# Walking the interface between a minibinder and a HotDog domain

The surface covered by the binder combined an exposed β-strand edge, a neighboring helix and several loops. It belonged to a HotDog ACOT-type domain-containing protein from Xanthomonas campestris. All structures here were modeled, so every effect on binding is a prediction rather than a measurement.

Target sequence: MSDSPQTPPPIEARMAEIVFPNHTNHMGTLFGGQALAWMDKAAFLAASRYARRTVVTARSDQVDFKLPIRQGQMVETIARVVSVGRSSIKVEVELIAEDLLSGARELCTRGHFVMIALGDDGKPTSVPALPAA

Starting binder, 66 residues: MTREVEVDTYAEALRTMQELFNDFPNSLLPDDIEPGLTVDTTVEPIRRSDGRYTVRLTVRVERRSR

Structure prediction before any mutation:
Amino acid sequence: MSDSPQTPPPIEARMAEIVFPNHTNHMGTLFGGQALAWMDKAAFLAASRYARRTVVTARSDQVDFKLPIRQGQMVETIARVVSVGRSSIKVEVELIAEDLLSGARELCTRGHFVMIALGDDGKPTSVPALPAA
Amino acid sequence: MTREVEVDTYAEALRTMQELFNDFPNSLLPDDIEPGLTVDTTVEPIRRSDGRYTVRLTVRVERRSR
């Protein structure tokens, strides 16, 4: 095995939650606001670990609700750093629903979150460049 | 939909940005988001002429395509 130990800096965060009734409307479908909150948390984790700085969310872009997520499913939230500016970190976030018994998985929601890295003074601070190929 | 909060300092503005996003699931979106909807959210601090800050949260919900 010749895998290089020099993988890129941490650029991905994953979270898993089970969808309980209190996360859902009367139809058993995950609240959109709860979905966004999970996505934002995952983006925060990915960006924080990438920059090793405190971050704040400035924007969510084109969060596309493709399929409903239902009570009893697992949701895996996958956040990946896809681009950076001077102090900004763009994170692609997906919610993937999984049936716990069958293992079937479906992409349910995808969007982007723009995170701003902050220095010790609370002002925007520069972040590392993504590794070049 | 727009929500604005006025604060005195930049540090307060940053905390308010985080608080508005934390409150997000409970205040700004309909309980049912149908498949086919797209949501855009912006939270920005805006420095006022008097040196204070307005933190503005804007949420836009659109139908992707029918």

The binder's second strand paired with the target's through backbone hydrogen bonds to target A58, S60, V63 and F65. Its first helix stretched from the target loop around K123 to the target helix around L36, and a loop joined these two parts of the binder. Each round was built on and compared with the best design so far, and only improvements were carried forward.

## The binder helix and its neighboring strand

Round 1. Where Y to E at position 10 was made, predicted affinity was about preserved, and Y10 stayed. The tyrosine had rested against target K123, which the glutamate only grazed, suggesting that this packing contributed little.

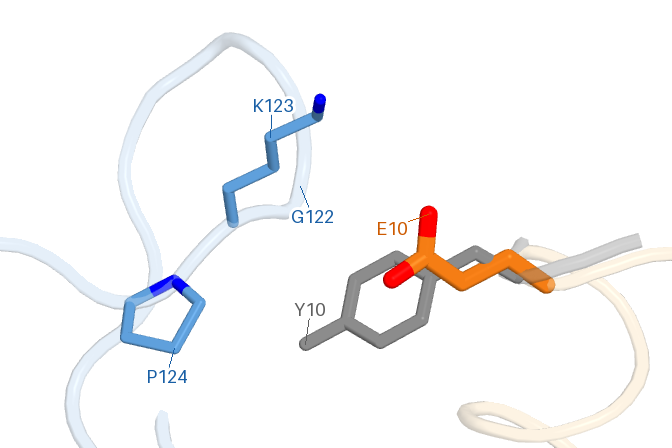
Y to E at position 10 near target G122, K123 and P124, with the old side chain gray, the new one orange and target residues blue. Dashes in these pictures mark polar contacts in a single prediction; only those that persist from model to model count as bonds in the text.

Round 2. With P to Y at position 25, the binder was predicted to hold the target far more firmly, and the replacement was kept. Proline had touched target G33, Q34 and A37. Tyrosine lay along G33, L36, A37 and D40 of the target helix and hydrogen-bonded to that aspartate, as binder Q18 now did too. A broad ring with a polar tip probably suited this patch, where a nonpolar surface ended in a carboxylate.

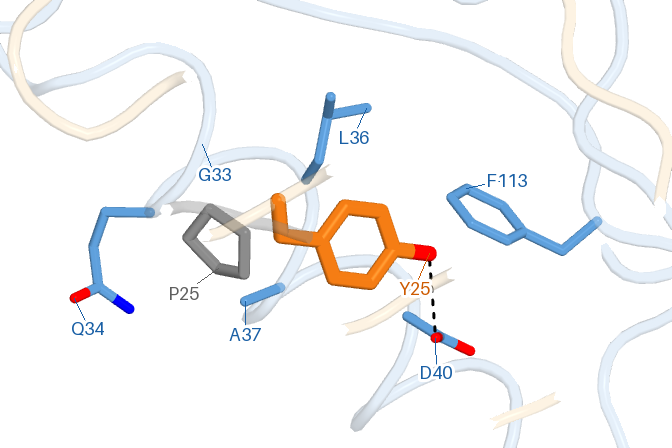
P to Y at position 25 beside target G33, L36, A37 and D40.

Round 3. It seemed that L to Y at position 14 with T to I at position 41 favored predicted binding, and both were kept. In the helix, L14 had touched target L118, whereas Y14 also reached I116 and P124. In the strand, I41 retained backbone pairing with target S60 but traded threonine's other hydrogen bonds for packing. Either replacement could have supplied the gain.

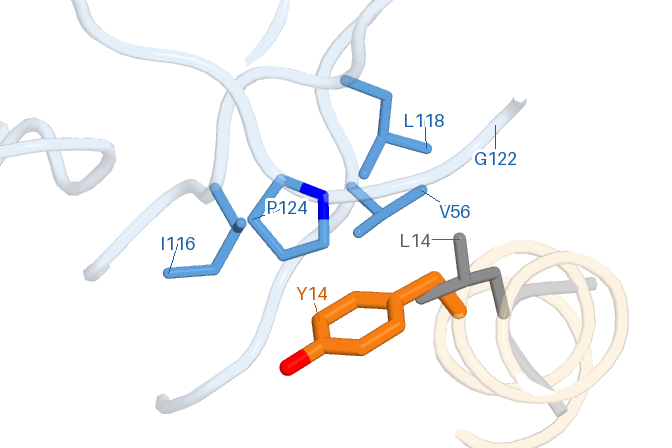
L to Y at position 14 among target I116, L118 and P124.

Round 4. Y to Q at position 25 made predicted binding weaker, so Y25 stayed. Glutamine still touched target L36 and A37 and hydrogen-bonded to the L36 backbone, but lost both packing and hydrogen bonding with target D40. The new bond apparently could not repay that loss.

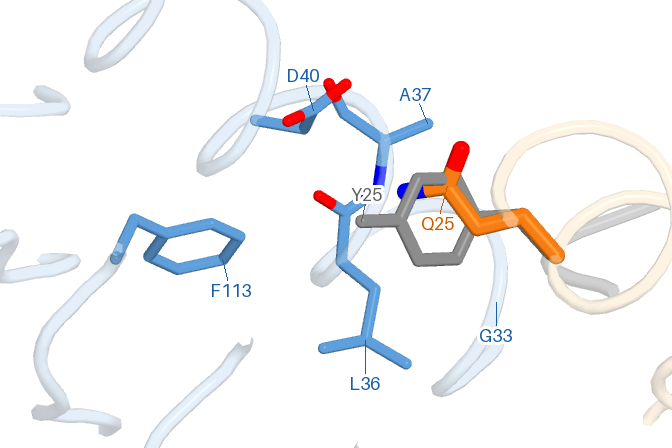
Y to Q at position 25 beside target L36, A37 and D40.

Round 5. Once Y to E at position 10 was introduced again, the design became a tighter binder in the prediction, and E10 was kept. Tyrosine had by now been touching target K123 and P124, while glutamate touched only K123. An acid beside a lysine is plausible chemistry, but the contacts did not explain the difference from round 1. A replacement's effect can depend on the rest of the design.

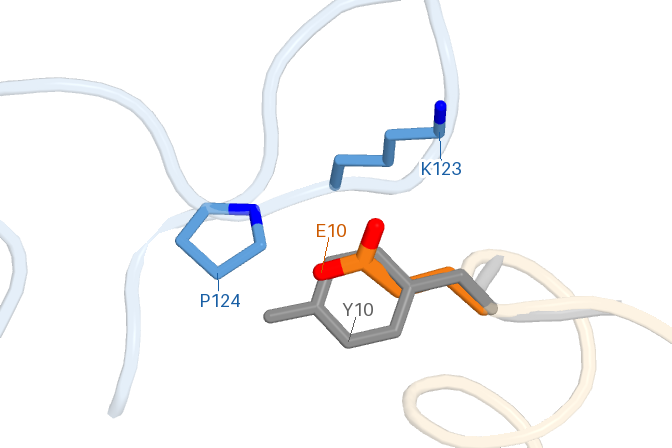
Y to E at position 10 beside target K123 and P124.

Round 6. The prediction for Q to R at position 18 was worse binding, and Q18 stayed. From the middle of the helix, glutamine had hydrogen-bonded to target D40 and to both the side chain and backbone of target T57, while leaning on V56. Arginine merely brushed V56. Although its charge complemented the aspartate, it was probably a poor geometric fit for this network.

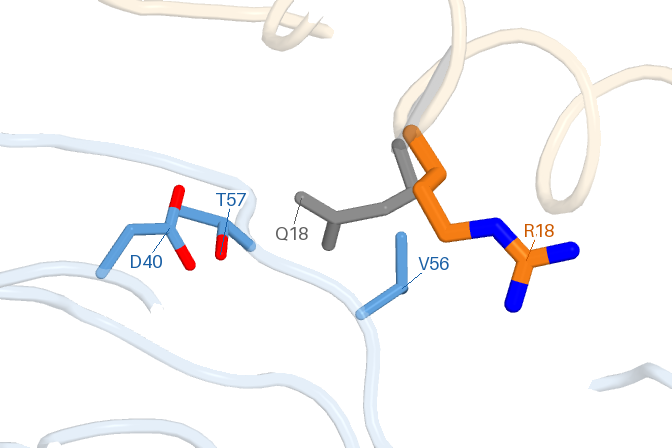
Q to R at position 18 near target D40, V56 and T57.

Round 7. Where F to I at position 21 and D to E at position 31 were made, computed affinity was essentially preserved, and neither was adopted. F21 had covered target T57, A58 and R59, whereas isoleucine reached only T57. In the binder loop, D31 had scarcely met target N25, and glutamate found no lasting partner. The lost contacts appeared dispensable.

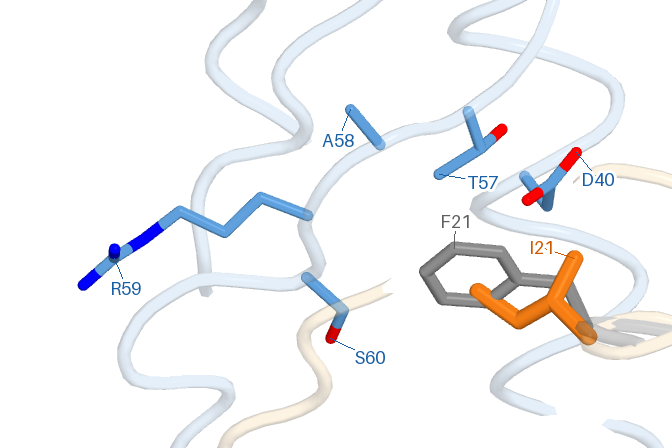
F to I at position 21 beside target T57, A58 and R59.

Round 8. With Y to I at position 14, the modeled binder held the target less firmly, so Y14 stayed. Isoleucine retained target L118 and found V56 but lost P124, and binder A11 lost target G122. The longer aromatic side chain probably spanned this target loop better.

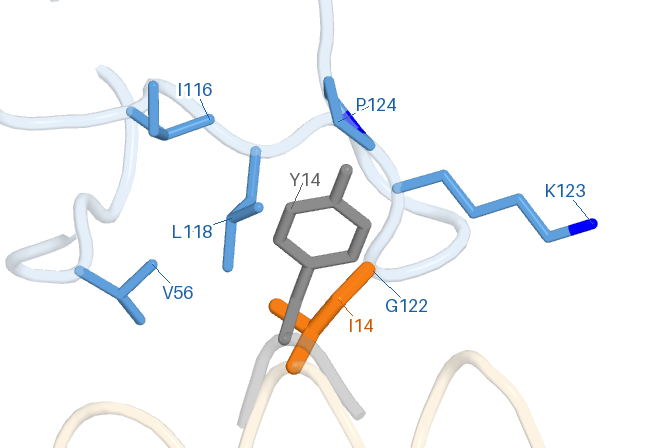
Y to I at position 14 among target V56, L118 and P124.

Round 9. F to Y at position 21 seemed inconsequential for predicted binding, and F21 stayed. Tyrosine remained against target T57 and exchanged A58 and R59 for packing and a hydrogen bond with S60. A new hydrogen bond need not help, since its partners must give up bonds to water.

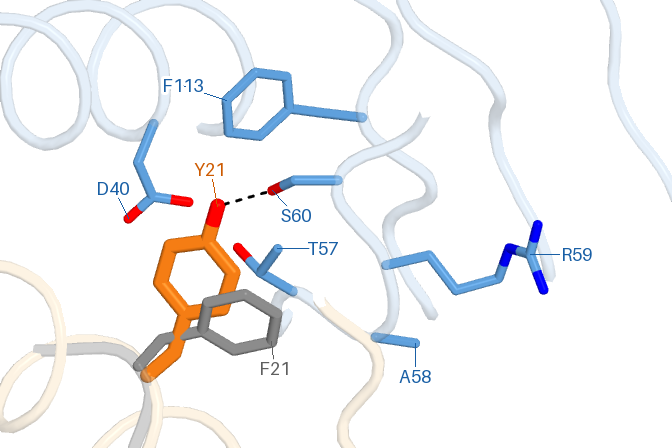
F to Y at position 21 near target T57 and S60.

Round 10. F to D at position 21 made computed binding weaker and was discarded. Aspartate still touched target T57 but brought negative charge close to target D40, and binder Q18 lost its hydrogen bonds to both. Since isoleucine and tyrosine had been tolerated, charge repulsion and the disturbed network were likelier causes than the missing ring.

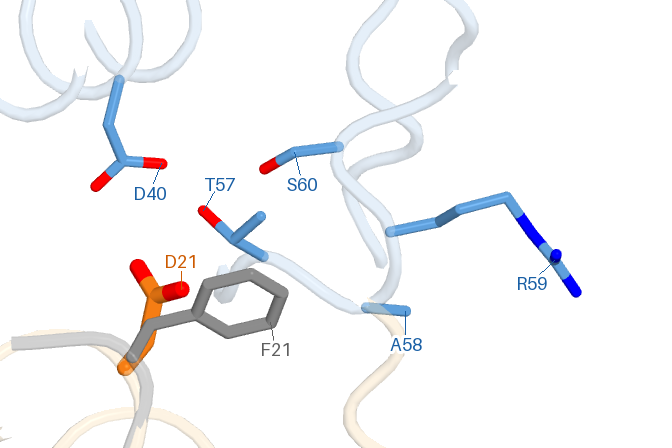
F to D at position 21 near target D40 and T57.

## The binder loop and the contacts on either side

Round 11. Once L to I at position 29 and L to T at position 37 were introduced, predicted binding became tighter, and both were kept. L29 had lacked a stable partner, whereas I29 settled against target F31. Position 37 held its backbone bond to target F65 with either side chain. Nearby, binder D31 gained a backbone bond to target G32, and binder D32 met target T29. The loop may have been better seated, though neither replacement could be credited alone.

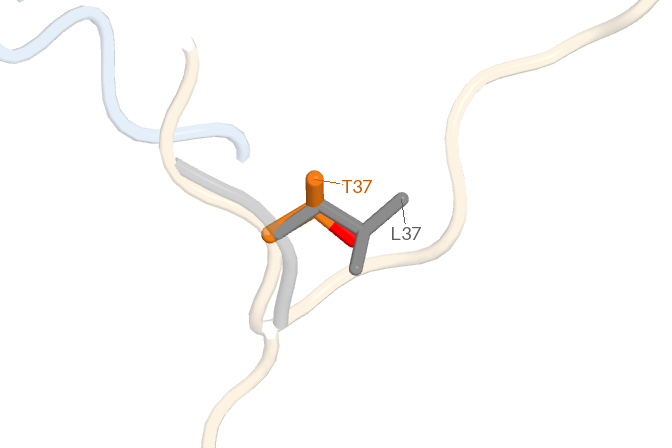
L to T at position 37, with no target residue near enough to draw.

Round 12. Y to P at position 25 with T to D at position 37 was predicted to make the design bind worse, and both were dropped. Proline only skimmed target G33, giving up tyrosine's contacts with target L36, A37 and D40. Binder D37 preserved the backbone bond to target F65. The contacts pointed toward position 25 without clearing position 37.

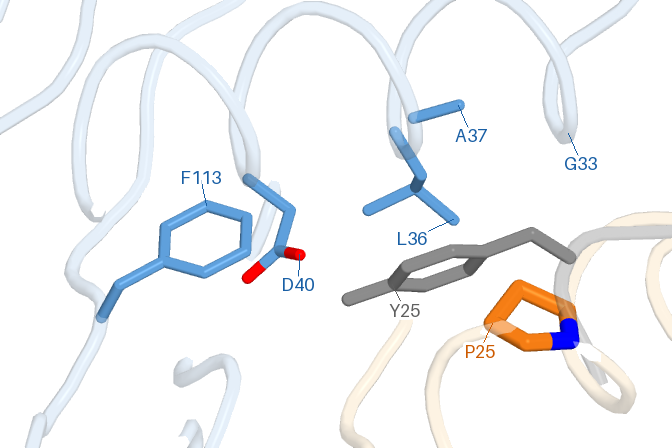
Y to P at position 25 beside target G33, L36, A37 and D40.

Round 13. Where D to I at position 31 and P to L at position 35 were made, predicted affinity fell steeply, and neither was kept. I31 lost the backbone bond to target G32, while L35 added target P68 to proline's contact with L67. Introducing a branched hydrophobic residue and removing a rigid proline could each have reshaped the binder loop.

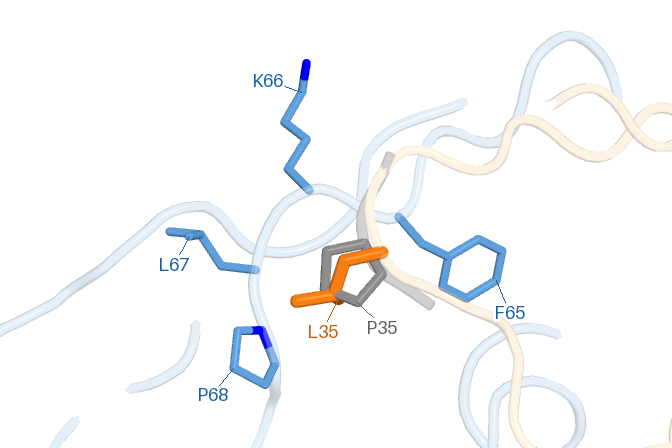
P to L at position 35 beside target L67 and P68.

Round 14. With Y to P at position 25 alone, the binder was expected to hold the target less firmly, and Y25 stayed. Proline made no persistent contact with the target, and binder L28 lost target G33. This replacement was therefore enough to cause a setback without the strand replacement of round 12.

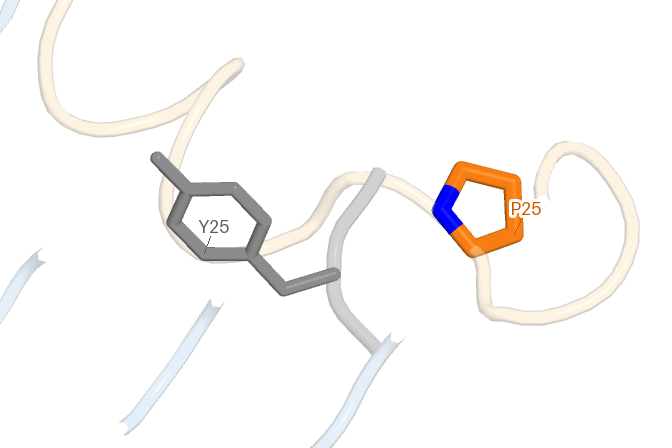
Y to P at position 25, with the old binder laid onto the new pose and no target residue near enough to draw.

Round 15. It seemed that D to E at position 32 with R to K at position 64 was unfavorable to modeled binding, and both were dropped. E32 stayed against target T29 and added a hydrogen bond to it, but K64 lost arginine's salt bridge to target D64. That loss was the more visible suspect, although the two were not tested separately. Conserving charge did not conserve the contact.

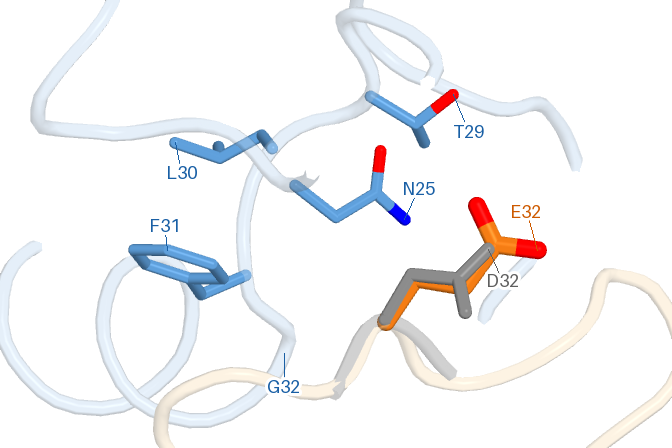
D to E at position 32 near target N25, T29 and F31.

## Both ends of the binder helix

Round 16. E to V at position 10 made predicted binding little different, so E10 stayed. Glutamate by now formed a salt bridge with target K123, and valine kept only the packing. The bridge apparently added little, as is common for charge pairs exposed to water.

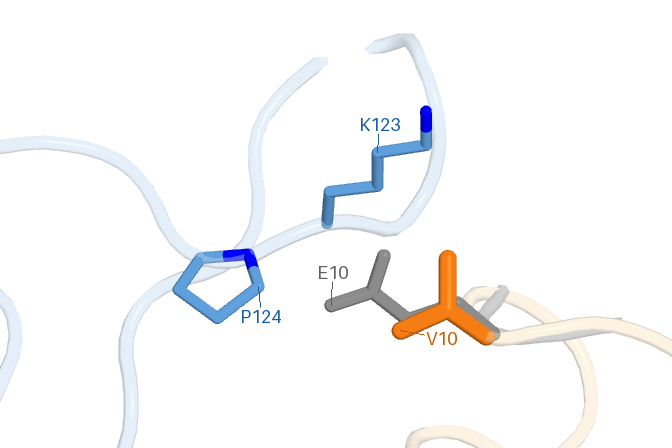
E to V at position 10 beside target K123 and P124.

Round 17. Once Y to Q at position 14 and Y to F at position 25 were introduced, the design became a far weaker binder in the model, and both were rejected. Q14 retained target L118 but lost P124. F25 still lay against target L36, A37 and D40, but lost G33 and, lacking a hydroxyl, the hydrogen bond to that aspartate. Both sites lost contacts, so the hydroxyl's own contribution remained unknown.

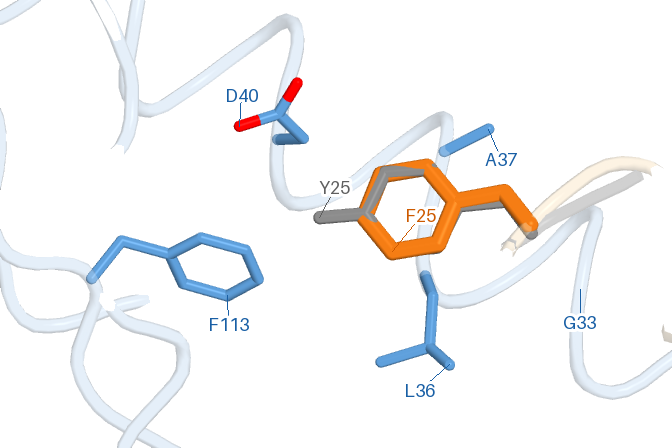
Y to F at position 25 beside target G33, L36, A37 and D40.

## The interface as a whole

The best design overall came from round 11. It carried E10, Y14, Y25, I29, T37 and I41, had a confidently modeled interface, and was predicted to bind far better than the starting binder.

Final binder: MTREVEVDTEAEAYRTMQELFNDFYNSLIPDDIEPGTTVDITVEPIRRSDGRYTVRLTVRVERRSR

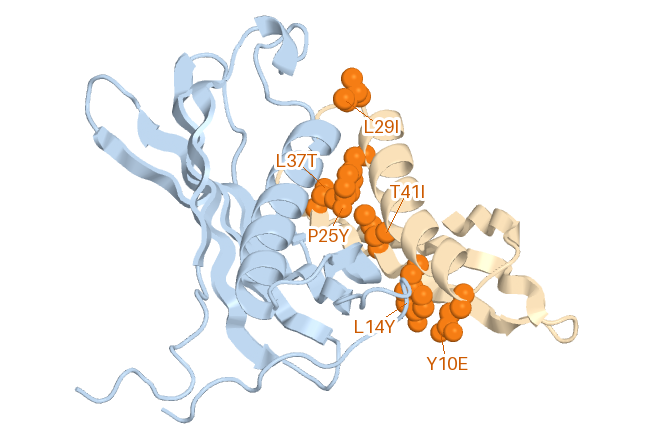
The final complex, with the target pale blue, the binder pale orange and side chains that differ from the start as orange spheres.

Along the binder helix, the predictions most clearly favored tyrosine at position 25, covering the target helix and hydrogen-bonding to target D40. They also favored a large aromatic residue at 14 against target L118 and P124, and glutamine at 18 linking target D40 and T57. Position 21 accepted the hydrophobic and aromatic residues tried, and position 10 accepted glutamate or valine.

Elsewhere, the favored design retained backbone pairing with the target strand from A58 to F65, a backbone bond from binder D31 to target G32, and a salt bridge from binder R64 to target D64. Binder I29 and T37 were favored as a pair, and I41 was tested only alongside Y14.

The predictions argued against proline or glutamine at 25, isoleucine at 14, arginine at 18 and aspartate at 21. They also disfavored the binder combinations E32 with K64 and, more strongly, I31 with L35 and Q14 with F25.